# A nanobody interface with the sulfurtransferase TusA

The target was the sulfurtransferase TusA: MSVTPNQTLDARNMSCPMPVLKTKKAMKGMEIGHVLEIIATDPGSMKDMASFCRTTGQELISSEEKSDKTYRFLIKKNK

The starting nanobody, numbered sequentially along the chain, was: QVQLQESGGGLVQAGGSLRLSCAASGNIDIIFFSGWYRQAPGKERELVAGINIDGSIRYADSVKGRFTISRDNAKNTVYLQMNSLKPEDTAVYYCAVLVVNRRSDDPFQLYWGQGTQVTVSS

A model of the two together, with the target as the first chain:
Amino acid sequence: MSVTPNQTLDARNMSCPMPVLKTKKAMKGMEIGHVLEIIATDPGSMKDMASFCRTTGQELISSEEKSDKTYRFLIKKNK
Amino acid sequence: QVQLQESGGGLVQAGGSLRLSCAASGNIDIIFFSGWYRQAPGKERELVAGINIDGSIRYADSVKGRFTISRDNAKNTVYLQMNSLKPEDTAVYYCAVLVVNRRSDDPFQLYWGQGTQVTVSS
């Protein structure tokens, strides 16, 4: 992975829809072009983040399930 | 604004059933998530069941096989059928709806119902 995040959001131990809501709030304060890293534990986050990016016009750079059952997302703010 | 109308709670004996309803009304463009949380005395609010925009469904492990979530997209209503109820299901149940309004500068808004008490006696 060659992308270095500008900010990291810890969304572990949260159930849907809370990781998406926290992601929206974190991105509101970010500059366009910056990348947010999100770490979550809710397996539903994989689909939630994809849907978030689609509905808001943000770019989902990567979406990964880790062996420890955490989920890592990189989202670039386009809007 | 969006308003949530919850119904269906009450007192039942163990092994009984209840059906919760939550109807969303008002300025609704897209529902991203709808579902149910619950909070027992002295405990944190926990997700019970939810349906995402893509139709995927989630349940807390403690309710799998006993509870069924469903929705009627035409009525913007989400339902929770609770079967084989146990005393540990006793809690205030809250409807939660995450609405997207594509014309807003803050498009994601989370709405909570007023809460409905479910009491399961042994």

All structures and changes in binding described here were computed, and none was checked by experiment.

## The CDR3 edge and the contacts of CDR1 and CDR2

The first variant changed Leu110 to Ile in the nanobody's CDR3, where the leucine lay against target Leu21. Predicted binding was essentially unchanged, and the starting design was retained. Isoleucine touched the same target residue, which suggested that this hydrophobic contact could accept either branching pattern.

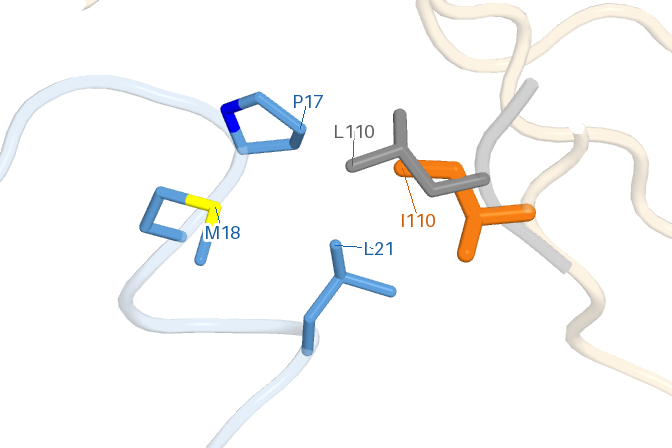
Leu110 to Ile near target Pro17, Met18 and Leu21, with the old side chain in gray, the new one in orange and target residues in blue. Each close-up shows one of several predicted models, with close polar atoms joined by dashes; a bond that most other predictions lack is treated as absent in the text.

The next variant combined Phe32 to Leu in CDR1 with Arg58 to Lys in CDR2. The phenylalanine had rested against target Val20, Asp48, Ser51 and Phe52, while the arginine formed a salt bridge with target Asp42 and touched Gly44. The pair was predicted to bind better and became the best design so far. Leu32 only grazed target Ser51, Lys58 hydrogen-bonded to target Ser15, and binder Pro107 reached target Thr55. However, binder Tyr37 and Asn52 lost their hydrogen bonds to the target. These contacts did not readily explain the gain, and neither substitution could be credited alone.

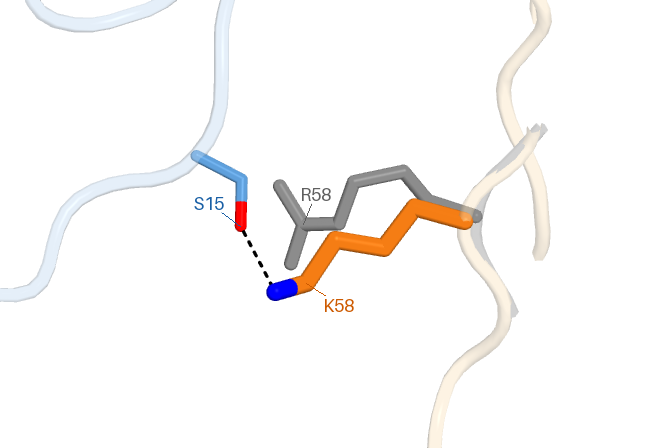
Arg58 to Lys beside target Ser15, with the old binder laid onto the new pose.

In CDR3, Arg102 to Tyr replaced a residue that had no lasting contact with the target. The calculation disfavored this variant, and arginine was kept. The tyrosine did form a hydrogen bond with target Arg54, but an exposed hydrogen bond competes with water and may have contributed too little to offset other costs.

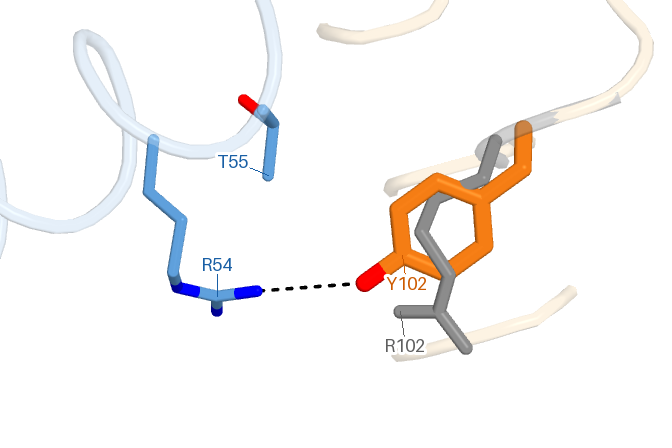
Arg102 to Tyr near target Arg54 and Thr55.

## CDR1 and the target's Cys16–Pro17 loop

Phe33 to Trp enlarged an aromatic CDR1 side chain that lay against target Pro17. The modelled interface improved, and this variant became the best design so far. Tryptophan covered both Cys16 and Pro17 of the target and formed a hydrogen bond to the Cys16 backbone. Its indole offers a broader face than a phenyl ring, along with an NH donor, and both features plausibly suited this loop.

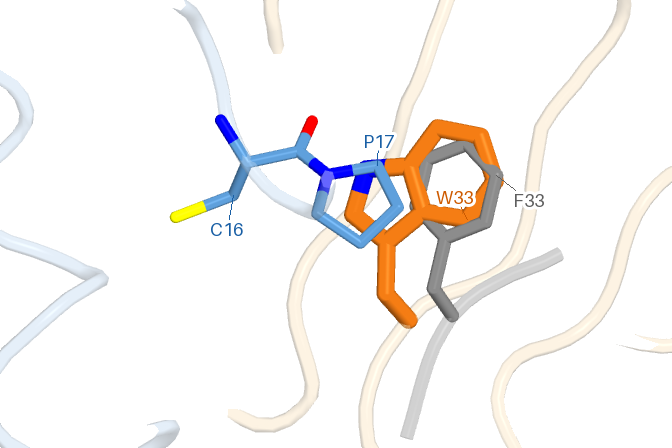
Phe33 to Trp beside target Cys16 and Pro17.

Earlier in CDR1, Ile28 to Leu altered a residue with no persistent target contact. The result was a poorer predicted binder and was set aside. Leucine also stayed clear of the target, so contacts offered no explanation, although an effect on the shape of CDR1 was possible.

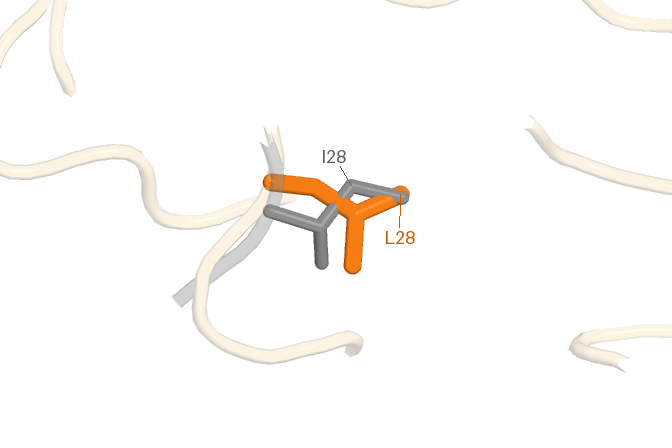
Ile28 to Leu, with no target residue close enough to be drawn.

## Binder position 32 and the target helices

Leu32 to Phe was next paired with Pro107 to Leu in CDR3. In the best design so far, Leu32 touched target Ser51 and Pro107 touched target Thr55. This variant was predicted to bind far worse and was dropped. Phe32 reached target Val20, Asp48 and Ser51, Leu107 met target Thr56, and binder Phe108 exchanged target Ser51 for Lys24. Proline restricts the backbone, so its removal may have loosened CDR3, but that substitution was never tested alone.

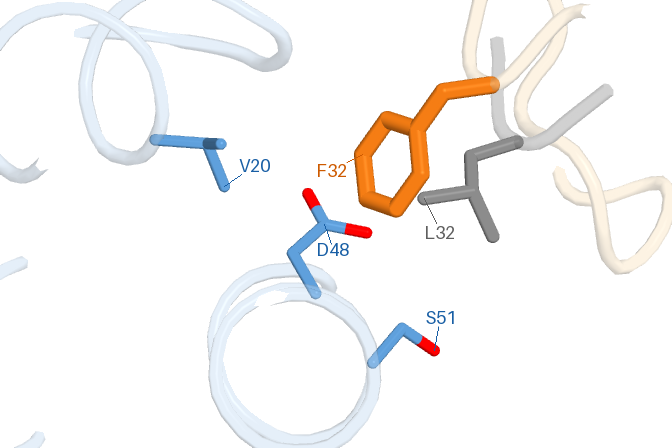
Leu32 to Phe near target Val20, Asp48 and Ser51.

Another variant joined Leu32 to Phe with Arg102 to Tyr, again replacing the leucine at target Ser51 and the arginine that lacked a stable partner. The modelled interface deteriorated, and neither substitution was adopted. Phe32 again met target Val20, Asp48 and Ser51, while Tyr102 lay against target Thr55. Binder Pro107 lost its contact with that threonine, and binder Trp33 lost its hydrogen bond to target Cys16. Since Tyr102 had already been disfavored alone, it was a plausible contributor.

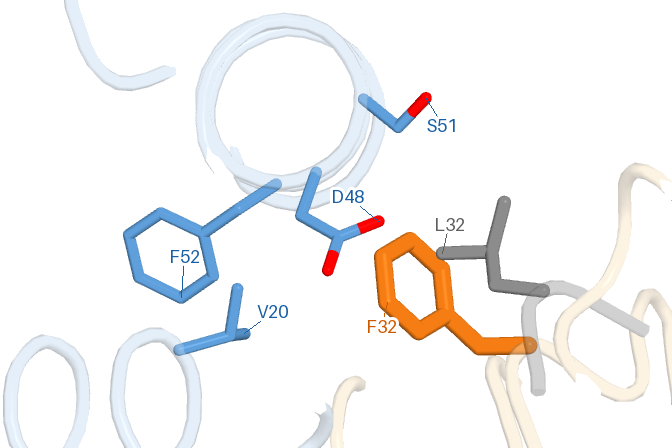
Leu32 to Phe near target Val20, Asp48, Ser51 and Phe52.

Leu32 to Phe was then combined with Ser56 to Asp in CDR2. The leucine touched target Ser51, whereas the serine had no regular contact. The calculation favored this combination, which became the best design so far. The pose shifted, placing Phe32 against target Val20, Ser51, Phe52 and Thr55, and Asp56 against target Lys47. Binder Tyr37 regained its hydrogen bond to the target's Cys16 backbone, binder Asn52 bonded to target Asp48, and binder Leu47 returned to target Ser15. In exchange, Trp33 lost its hydrogen bond and Lys58 left Ser15. The gain may have come from this overall reseating, and it could not be assigned to either substitution.

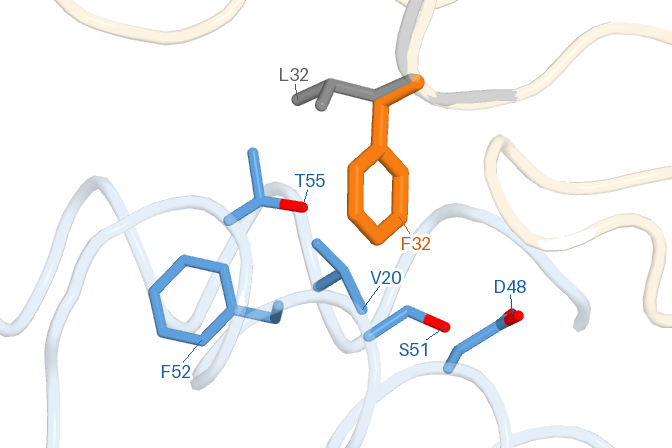
Leu32 to Phe near target Val20, Asp48, Ser51, Phe52 and Thr55, with the old binder laid onto the new pose.

## The hydrophobic center of the interface

Phe108 to Leu reduced a CDR3 side chain that had spanned target Val20, Lys24, Phe52 and Thr56. Predicted binding worsened, so phenylalanine stayed. Leucine kept contact with Lys24 and Phe52, and its backbone hydrogen-bonded to Lys24, but it no longer reached Val20 or Thr56. Binder Tyr37 and Leu47 also lost contacts with the target loop, while binder Asp56 gained a salt bridge to target Lys47. The smaller side chain probably filled the surface between the target helices less well than an aromatic ring.

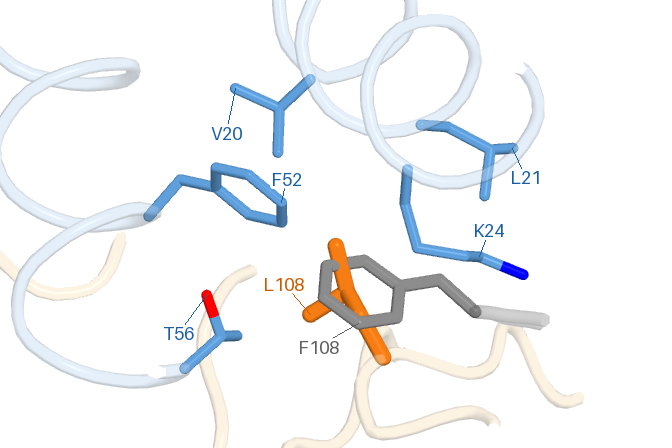
Phe108 to Leu among target Val20, Leu21, Lys24, Phe52 and Thr56.

Phe32 to Tyr and Leu98 to Tyr were introduced together. Phe32 had been seated against target Val20, Ser51, Phe52 and Thr55, and Leu98 of CDR3 against target Pro17. The variant was a much poorer predicted binder and was discarded. It could not be placed reliably on the target, so no new contacts could be assigned. Burying a hydroxyl at position 32 or crowding position 98 might have been responsible, but both explanations remained conjectures.

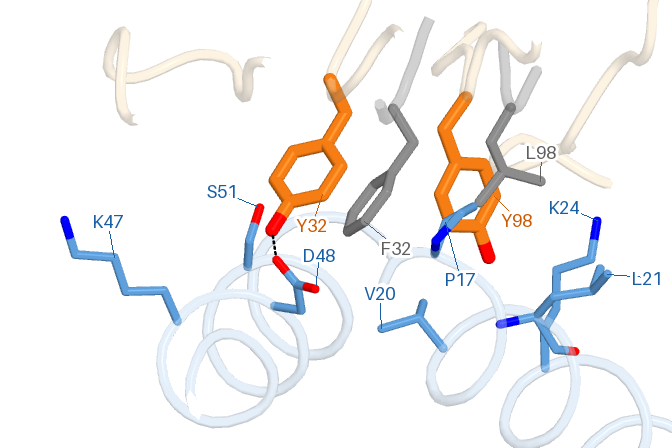
Phe32 to Tyr and Leu98 to Tyr, shown with target Pro17, Val20, Leu21, Lys24, Lys47, Asp48 and Ser51.

## Binder positions 33 and 56

Trp33 to Phe was paired with Asp56 to Gln. The tryptophan had covered target Cys16 and Pro17, and the aspartate had lain against target Lys47. The modelled interface deteriorated sharply, and the variant was not kept. Both new side chains touched the same target residues as before. Elsewhere, binder Asn52 lost a hydrogen bond to target Ser51, and binder Asp106 and Phe108 rearranged their bonds to target Lys24. These changes explained little of so large a decline, although the earlier single substitution at position 33 made the loss of tryptophan a likely factor.

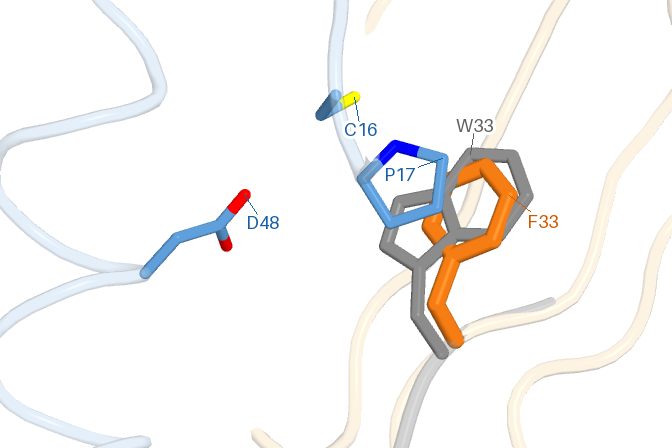
Trp33 to Phe near target Cys16, Pro17 and Asp48.

A related variant combined Trp33 to Phe with Asp56 to Asn, starting from the same contacts with the target's Cys16–Pro17 loop and Lys47. It was strongly disfavored by the calculation and was likewise set aside. Phe33 and Asn56 kept those partners, while binder Asp106 lost a backbone hydrogen bond to target Lys24. Asparagine nearly preserves the shape of aspartate, leaving the smaller ring and the missing charge as the main suspects. The pair could not distinguish between them.

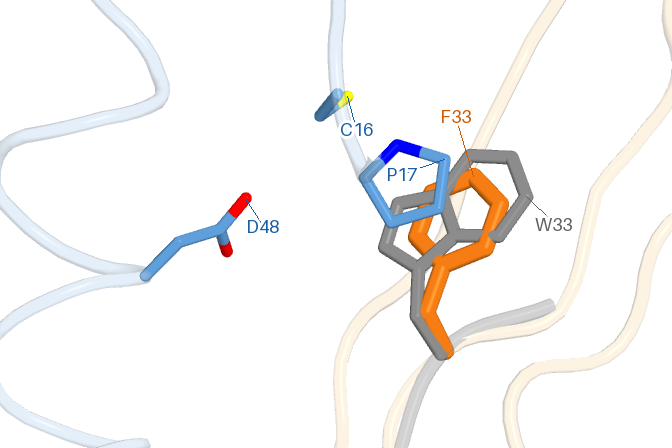
Trp33 to Phe, from the variant containing Asn56, near target Cys16, Pro17 and Asp48.

## CDR2 along target Asp42 and Lys47

Lys58 to Arg changed a residue that, in the current pose, formed a salt bridge with target Asp42. This variant was a better predicted binder and became the best design so far. Arginine preserved the bridge and also lay against target Cys16 and Pro43, while binder Pro107 gained contact with target Lys24. The broad, flat guanidinium group probably allowed charge pairing and packing together. The earlier gain with the opposite substitution had included Leu32 and preceded the shift in pose, so it had not established a preference for lysine.

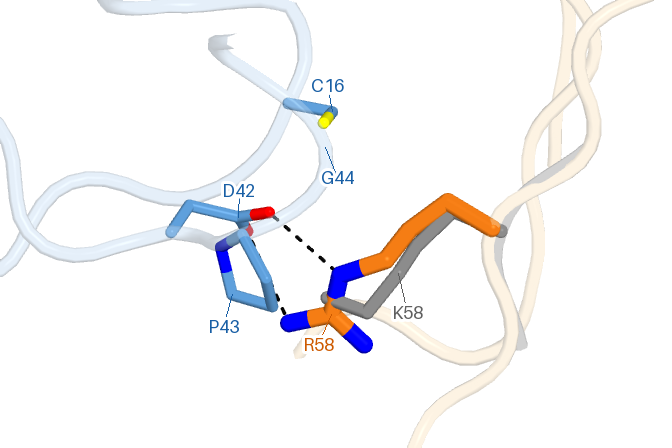
Lys58 to Arg near target Cys16, Asp42, Pro43 and Gly44.

Arg58 to Phe was then combined with Asp105 to Trp in CDR3. The arginine had paired with target Asp42 and touched Cys16 and Pro43, while the backbone of Asp105 hydrogen-bonded to target Lys28. Predicted binding became far worse, and both original residues were retained. Phe58 only brushed target Asp42, Pro43 and Gly44, whereas Trp105 kept the backbone bond. Losing the salt bridge was a likely cost, though removing a negative charge near target Lys28 may also have mattered.

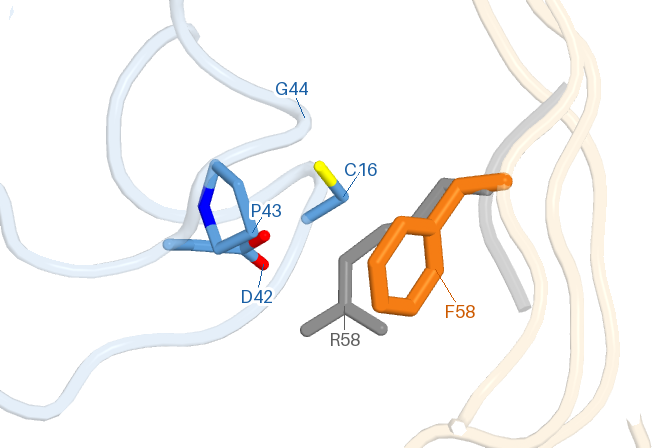
Arg58 to Phe near target Cys16, Asp42, Pro43 and Gly44.

Asp56 to Trp placed a large aromatic residue where the aspartate had touched target Lys47. The calculation showed no clear preference, so Asp56 remained. Tryptophan also rested against Lys47, suggesting that a negative charge was not essential here. This strengthened the suspicion that Phe33 had contributed to the declines seen with Gln56 and Asn56.

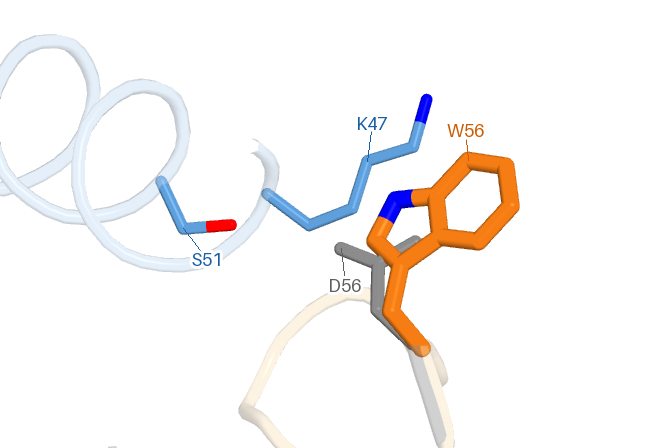
Asp56 to Trp near target Lys47 and Ser51.

Ile53 to Tyr was combined with Asp56 to Glu, both in CDR2. The isoleucine had only skimmed target Ser51, Arg54 and Thr55, and the aspartate had contacted target Lys47. This variant was predicted to bind much worse and was not carried forward. The pose shifted, with Tyr53 hydrogen-bonding to target Asp48, Glu56 losing sustained contact, and binder Asp54 pairing with target Lys47. Binder Phe32 left target Phe52, and binder Tyr37 lost its hydrogen bonds to the backbone of target Ser15 and Cys16. The larger side chains may have displaced the nanobody, but their separate effects were unknown.

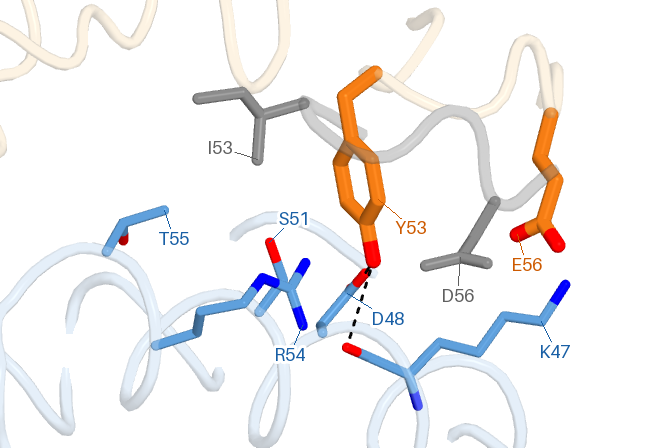
Ile53 to Tyr and Asp56 to Glu near target Lys47, Asp48, Ser51, Arg54 and Thr55.

## The complete interface

The best design overall was the variant that restored Arg58: QVQLQESGGGLVQAGGSLRLSCAASGNIDIIFWSGWYRQAPGKERELVAGINIDGDIRYADSVKGRFTISRDNAKNTVYLQMNSLKPEDTAVYYCAVLVVNRRSDDPFQLYWGQGTQVTVSS

It differed from the start only by Phe33 to Trp and Ser56 to Asp, since positions 32 and 58 had returned to their original residues. It was predicted to bind far better than the starting nanobody, and its interface was modelled with confidence.

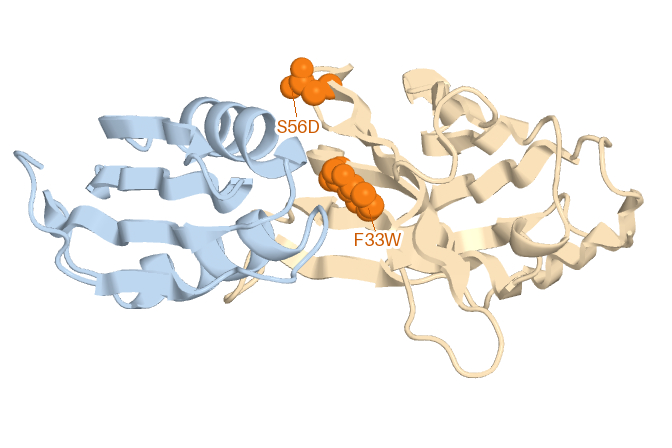
The whole final complex, with the target in pale blue, the binder in pale orange and the side chains that differ from the start as orange spheres.

## What the predictions favored against TusA

Along the target's loops, the predictions favored tryptophan at binder position 33, covering Cys16 and Pro17, and arginine at position 58, pairing with Asp42 while touching Cys16 and Pro43. On the helices, they favored phenylalanine over leucine at binder position 108, against target Lys24, Phe52 and Thr56. Single substitutions supported each of these preferences.

Binder Phe32 also occupied the helical surface, although its value depended on the accompanying substitutions. Binder Tyr37, Asn52 and Asp54 supplied polar contacts in the final model but were never varied. Position 56 accepted aspartate or tryptophan beside target Lys47, and position 110 accepted leucine or isoleucine beside target Leu21.

The calculations argued against shrinking the aromatic residues at binder positions 33 and 108, and against Leu28 or Tyr102. Leu107, tyrosines at positions 32 and 98, Phe58 with Trp105, and Tyr53 with Glu56 appeared only in strongly disfavored pairs, so they warranted caution without individual blame. Overall, the predictions favored broad aromatic packing and an arginine at target Asp42, in a pose that preserved the nanobody's hydrogen bonds to the backbone of the target loop.